# A nanobody and the surface of a VapC toxin

The target was a bacterial VapC family toxin from a type II toxin-antitoxin system: MYNLRYLLDTHALLWLIDDSTLLGTAVKEVYLDEDNIIFLSMASIWEIAIKKSGKKLQIPGSLSEFVTNHVRGNKIDLMPIELNHLYQLENLMFNHKDPFDRLIISQAIAENIPVLSKDKAFDDYPVERVW

The starting binder was a nanobody: EVQLVESGGGLVQPGGSLTLSCAASGFIFGFGKMAWYRQAPGKKRELVAGISVLGNIEYMDSVKGRFTISRDNAKNSVYLQMNSLRAEDTAVYYCAAKTRRPRKLTHYWGQGTLVTVSS

Computed backbone of the complex, before any changes:
């Protein structure tokens, strides 16, 4: 059986968790197929931590509870940041200002996997975007 | 596994207030869009109010401003505060949860609690 791998961006994760009508149909199909491997970057966890600390994002309970219940509990695997991801980031075209998105894009390029994202700006990079 | 138990229904006069409670138990697998639905005799079940995992709230138009949904994570409970009750609010009220086991959407329903608004 061939297992496809996908990388969520931060907003896609939040819409998935919230069962939002804004979640792309293709993303829902990808998620519900149990043979697919769904990753979330540590960059997204970092972004959520910063926004919670700055009171720009509310999540239920602590960050630890959020990761346990809503990331791992949804069978979403965490992708650590590796040196080859950072080497990719160093050479990434500067089409975005958002440092979290830029790292997520760099990880997707380095790992050769599609990104689950609504943001069409990802189409400016050599990654497949699914929505 | 997941069980939803409603309470707080009863008979109340027009203009009165009731608080419905729904206690959730069992394994809640990182999900928790919780909602109240109601069904009057001879009518379809309709969404009254919903509250998402991240705290986004929706209400049906006819209850907006009169009803308030809230969630108490410590008690694993959801509430519906119903004020300024009208005869047309008479219905069986159901607590519902939309949860995901690993990558499988599952809907849970309580048994319902009757609210009667009558003189």

Residues are numbered sequentially along each chain, without an antibody scheme. All structures and outcomes were computed, so each verdict rests on a prediction and not on an assay.

In the starting model, the binder's CDR2 loop gathered around target Asp18 and the nonpolar Leu14 and Ile17. CDR1 reached target His70, while CDR3 ran from target Asp19 to Tyr31 and Lys75.

## CDR1 and CDR2 near target His70

The F29Q/V53T variant showed poorer predicted binding than the start. Binder Phe29 had made no steady contact, whereas Val53 had rested against target Ile17 and His70. The variant could not be placed reliably, so the cause remained uncertain, although a hydroxyl may have suited the nonpolar Ile17 poorly.

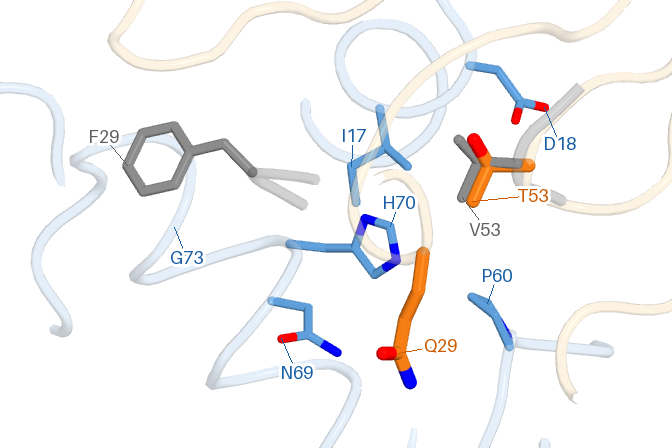
V53T and F29Q are shown near target Ile17, Asp18 and His70, with old side chains gray, new ones orange and target residues blue. Here and below, any dashes link polar atoms that lie close in one sampled model; the discussion ignores those that don't recur across predictions.

F29R with G30Q left the nanobody a weaker binder by prediction. The backbone of binder Gly30 had hydrogen-bonded to target His70. Replacing glycine can restrict a loop's shape, but no dependable pose emerged to support that explanation.

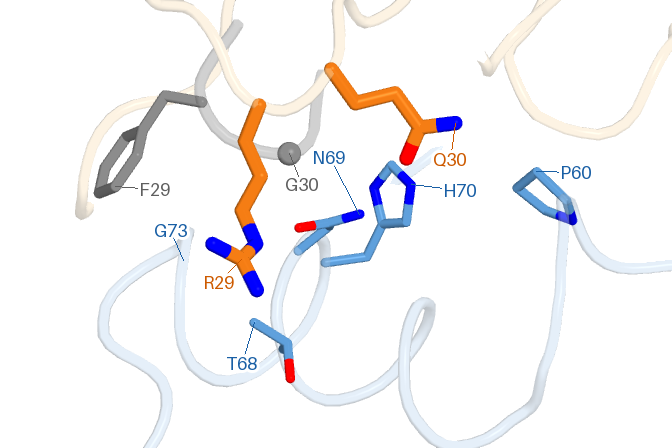
G30Q and F29R are laid onto the earlier design's pose, beside target Asn69, His70 and Gly73.

Given V53W alone, the binder was expected to bind less well. Valine had fitted against target Ile17 and His70, and with tryptophan the model found no convincing arrangement. The indole may have been too bulky. The starting design remained the current lead.

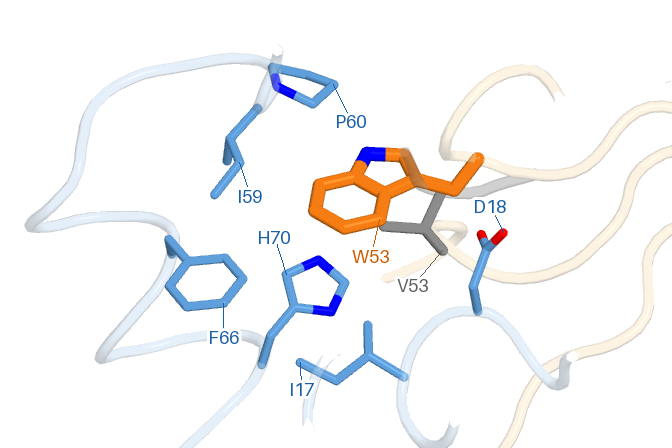
V53W is shown with target Ile17, Asp18, Pro60 and His70.

## CDR3 between target Asp19 and Tyr31

The R100L variant showed better predicted binding and became the current lead. Arginine had hydrogen-bonded to the backbone of target Leu16. Leucine instead lay against target Asp19 and Tyr31, and its backbone bonded to Tyr31. A nonpolar side chain apparently suited this aromatic neighbor, even though binder Lys98 now approached the like charge of target Lys28.

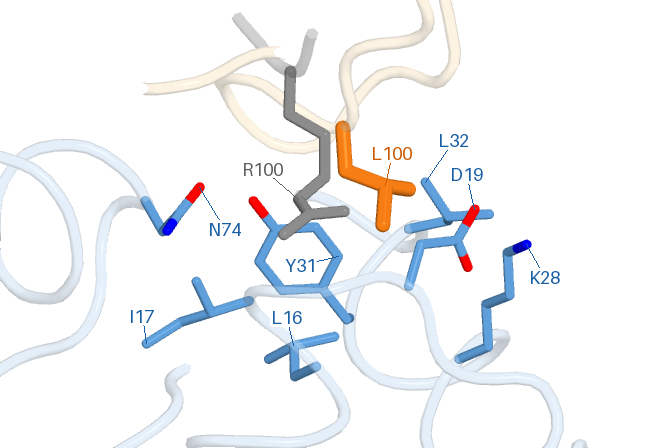
R100L is shown with target Leu16, Asp19, Lys28 and Tyr31.

## Side chains across the three loops

V53Q with R101T left a weaker predicted binder than the current lead. Binder residue 53 moved to target His70, giving up Ile17 and its backbone bond to Asp18. Binder Thr101 bonded to target Asn74, replacing arginine's bonds to the backbones of Asn69 and Gly73. Either exchange could have been costly.

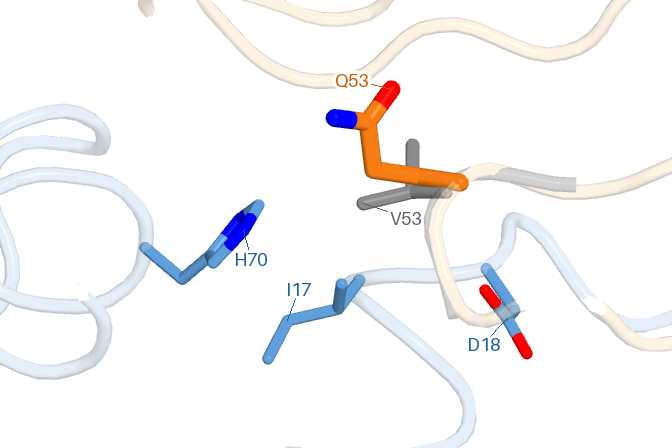
V53Q is shown with target Ile17, Asp18 and His70.

With L54T and R101T, the binder was predicted to bind worse. Binder Thr54 added a hydrogen bond to target Asp18 but no longer reached Leu14, and Thr101 again lacked arginine's bonds to the target backbone. The new polar contact seemingly could not repay these losses.

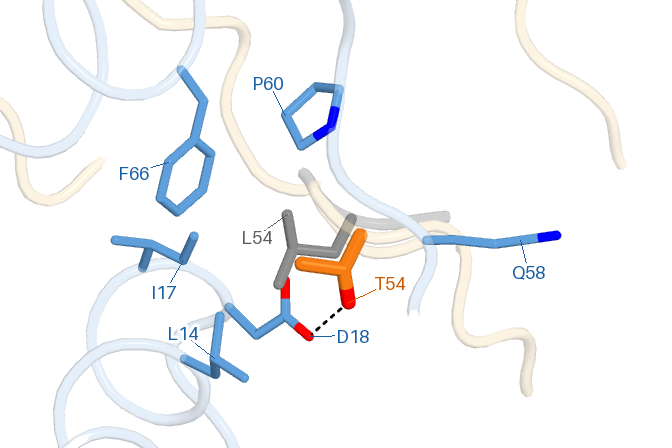
L54T is shown with target Leu14, Ile17 and Asp18.

The R103N/L105K variant showed poorer computed binding. Binder Arg103 had bonded to the backbones of target Tyr31, Asp33 and Asn36, while the shorter asparagine reached only Glu34. Binder Leu105 had only grazed the target, and lysine made no lasting contact. Losing the arginine was the likelier cause, though this pair did not isolate it.

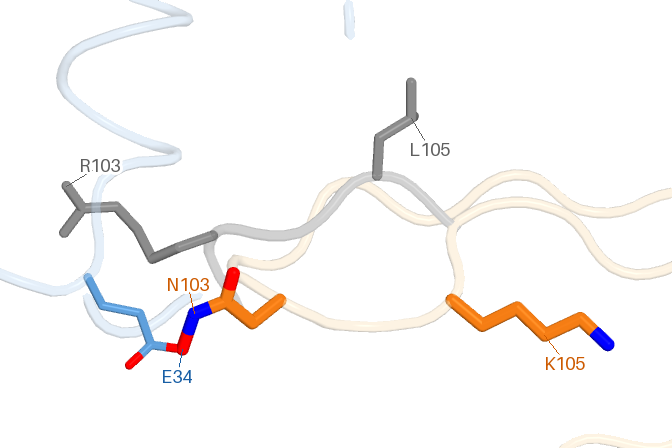
R103N and L105K are shown with target Glu34, the old binder laid onto the new pose.

F31Q left the nanobody about as good a binder in the model and was not kept. Binder Phe31 had leaned on target Asn69 and His70, which glutamine merely brushed. The aromatic contact therefore seemed to contribute little.

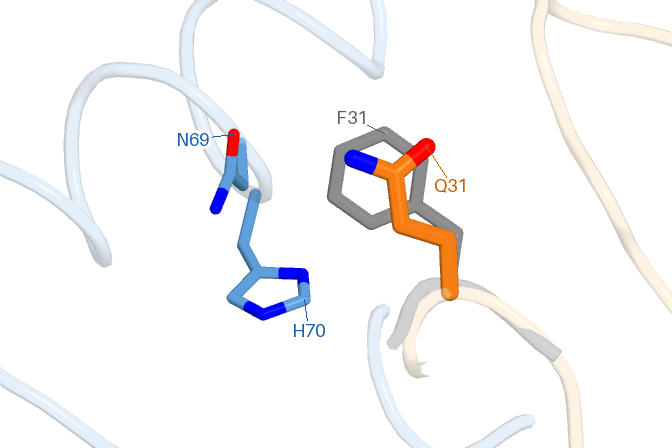
F31Q is shown with target Asn69 and His70.

Given N56Y, the binder was expected to bind much as before, and the current lead stood. Binder Asn56 had hydrogen-bonded to target Asp18, which tyrosine scarcely reached. That bond was perhaps dispensable because other CDR2 residues still held the aspartate.

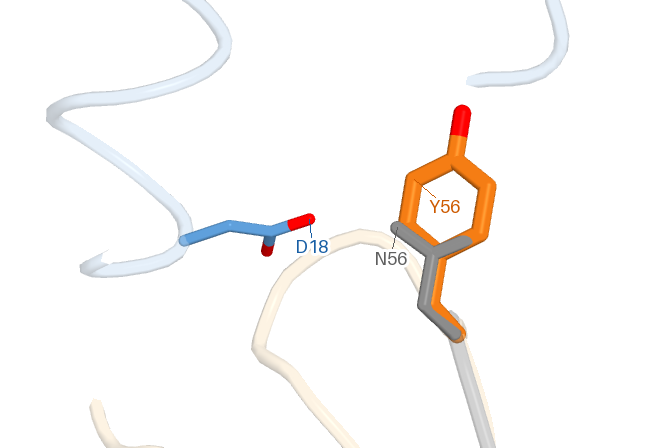
N56Y is shown with target Asp18.

The F31V/P102G variant showed better predicted binding, and both mutations joined R100L in the current lead. Binder Val31 preserved contact with target Asn69 and His70. Binder Pro102 had rested on target Lys75, whereas Gly102 used its backbone to bond to target Asn74 and the backbone of Gly73. Binder Arg103 also gained a bond to the backbone of target Lys75, although Arg101 let go of target Gly73. Glycine offers flexibility and an amide hydrogen that proline lacks, a plausible source of the gain, but valine's share was not separated.

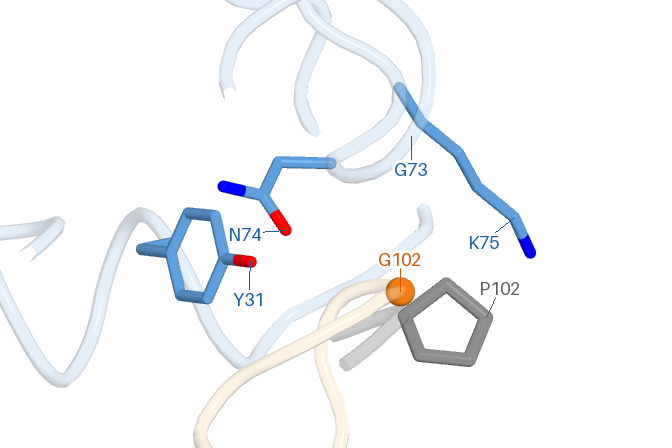
P102G is shown with target Gly73, Asn74 and Lys75.

## The acidic pair and its surroundings

S52G with V53Y left a far weaker predicted binder. Binder Ser52 had hydrogen-bonded to target Asp18, and glycine hardly met it. Binder Tyr53 lay against target Pro60 and His70 instead of Ile17, while Gly102 lost its bond to target Gly73. Both the missing hydroxyl and the added bulk may have mattered.

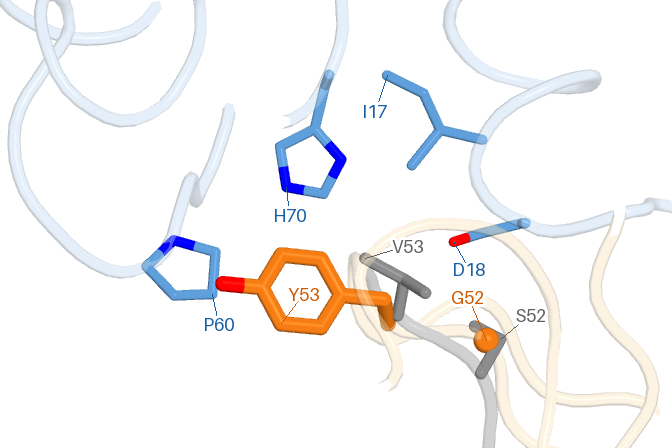
V53Y and S52G are shown with target Ile17, Asp18, Pro60 and His70.

With S52W and K104I, the binder was predicted to bind far worse. No trustworthy pose was obtained to explain why. Binder Lys104 had been peripheral, so suspicion fell on the large tryptophan replacing serine beside target Asp18.

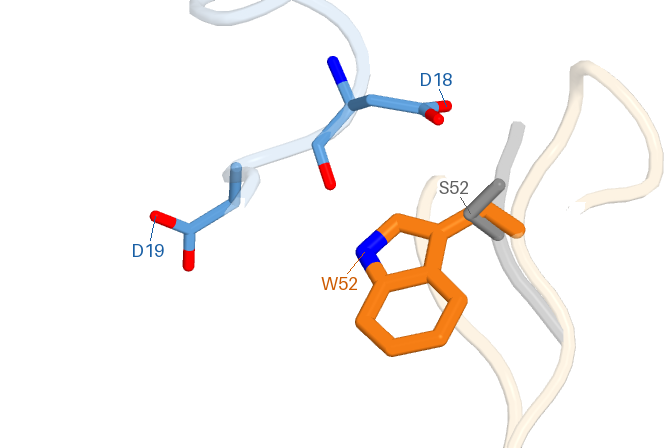
S52W is laid onto the earlier design's pose, beside target Asp18 and Asp19.

The K33I/R101W variant showed much better predicted binding and became the current lead. Binder Lys33, despite its complementary charge, had hardly engaged target Asp18 and Asp19, whereas isoleucine settled against both. Binder Trp101 kept a hydrogen bond to the backbone of target Asn69 and added contact with Gly73, whose lack of a side chain can let a flat ring approach. Binder Lys98 regained close contact with target Asp19 and no longer sat near target Lys28. Fit apparently mattered more than positive charge at the mutated positions, though neither mutation could be credited alone.

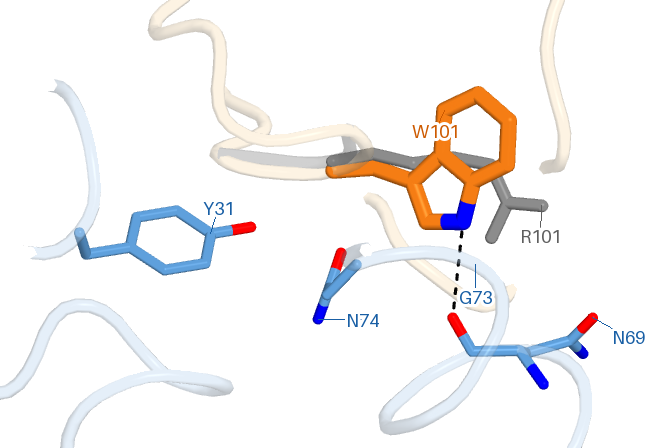
R101W is shown with target Tyr31, Asn69, Gly73 and Asn74.

L54H with W101L left a much weaker binder by prediction. Binder Leu54 had covered target Leu14, Ile17 and Asp18, and histidine is more polar. Leucine at 101 could not supply tryptophan's side-chain hydrogen bond. Both explanations remained conjecture because the modelled placement was unreliable.

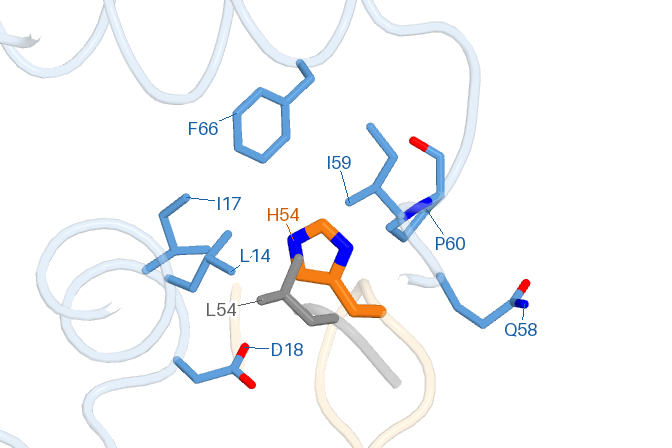
L54H is laid onto the earlier design's pose, beside target Leu14, Ile17 and Asp18.

## Around target Tyr31 and Asp18

Given R103V alone, the binder was expected to bind far worse. Valine still touched target Tyr31, Glu34 and Lys75, but arginine's bonds to the backbones of Tyr31, Asp33, Asn36 and Lys75 vanished. Binder Trp101 and Gly102 lost their hydrogen bonds as well. Arginine's long side chain, able to donate to several carbonyls at once, appeared to anchor this whole stretch of CDR3.

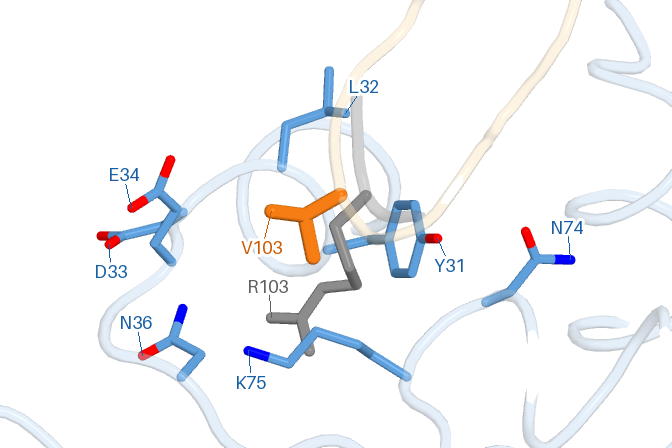
R103V is shown with target Tyr31, Asp33, Glu34, Asn36 and Lys75.

The S52T variant showed essentially unchanged predicted binding and was not adopted. Threonine kept both the hydrogen bond and the close contact with target Asp18, suggesting that there was room for an extra methyl group but no reward for it.

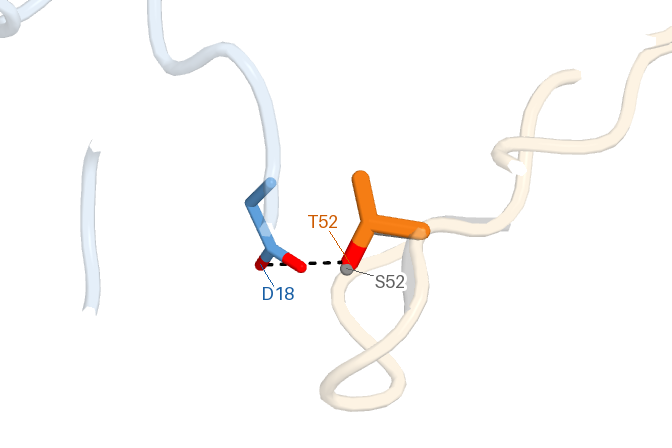
S52T is shown with target Asp18.

V31Q with V53Y left a far weaker binder in the calculation. Binder Gln31 hydrogen-bonded to target His70 and Asn74, and Tyr53 also bonded to His70. However, binder Ile33, Leu54 and Lys98 lost their packing against target Asp18, Ile17 and Asp19, respectively. The larger side chains may have won their new bonds by unseating the neighboring residues.

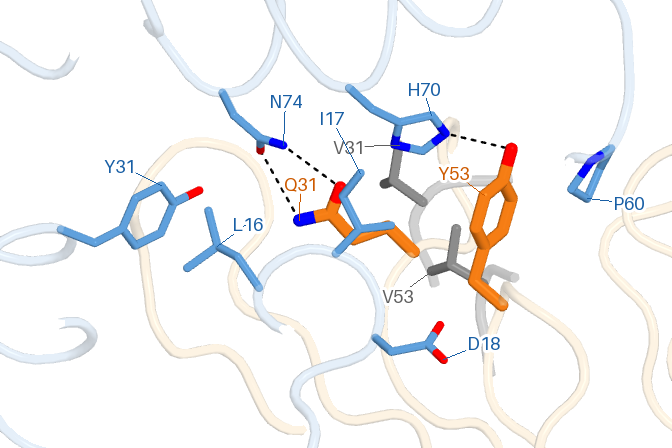
V53Y and V31Q are shown with target Ile17, Pro60, His70 and Asn74.

With K104R, the binder was predicted to bind about equally well, and the current lead was retained. Lysine had skimmed target Leu32, and arginine only skimmed Leu32 and Glu34, consistent with a position at the rim.

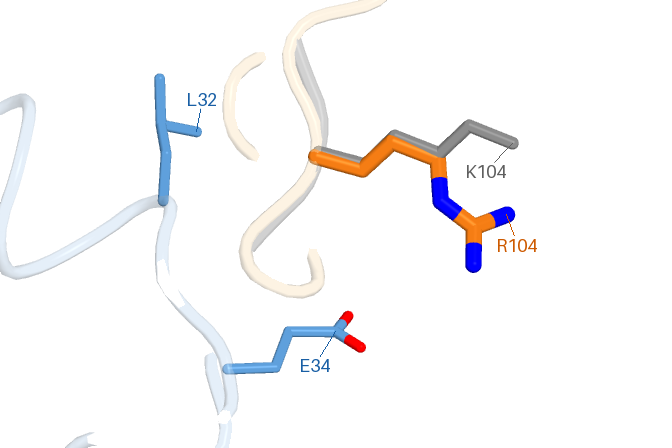
K104R is shown with target Leu32 and Glu34.

## The interface as a whole

The best design carried F31V, K33I, R100L, R101W and P102G. It had a confidently modelled interface and far better predicted binding than the start.

Its sequence was: EVQLVESGGGLVQPGGSLTLSCAASGFIFGVGIMAWYRQAPGKKRELVAGISVLGNIEYMDSVKGRFTISRDNAKNSVYLQMNSLRAEDTAVYYCAAKTLWGRKLTHYWGQGTLVTVSS

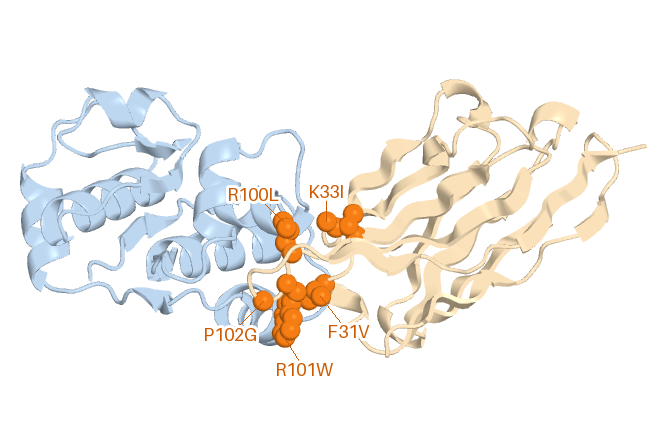
The final complex is shown with the target pale blue, the binder pale orange and side chains that differ from the start as orange spheres.

The predictions favored a binder that enclosed target Asp18 with CDR2 and gripped exposed target backbone with CDR3. In CDR2, that meant a small hydroxyl side chain at 52, a compact valine at 53 against target Ile17, and a leucine at 54 long enough to reach target Leu14. Nearby, binder Lys98 formed a salt bridge with target Asp19. In CDR3, single mutations gave the clearest support to arginine at 103 and nonpolar leucine at 100. Binder Ile33 with Trp101, and Val31 with Gly102, were favored as pairs, combining close nonpolar contact with hydrogen bonds from the indole and the glycine backbone.

Binder positions 31, 56 and 104 tolerated the single substitutions tried. The predictions disfavored shortening Arg103 or placing a large ring at 53. They also went against variants that removed the hydroxyl at 52, put polar residues at 53 or 54, or altered 29 and 30, although that evidence came only from paired mutations. New hydrogen bonds were a poor trade when the existing fit around target Leu14 to Asp19 was lost.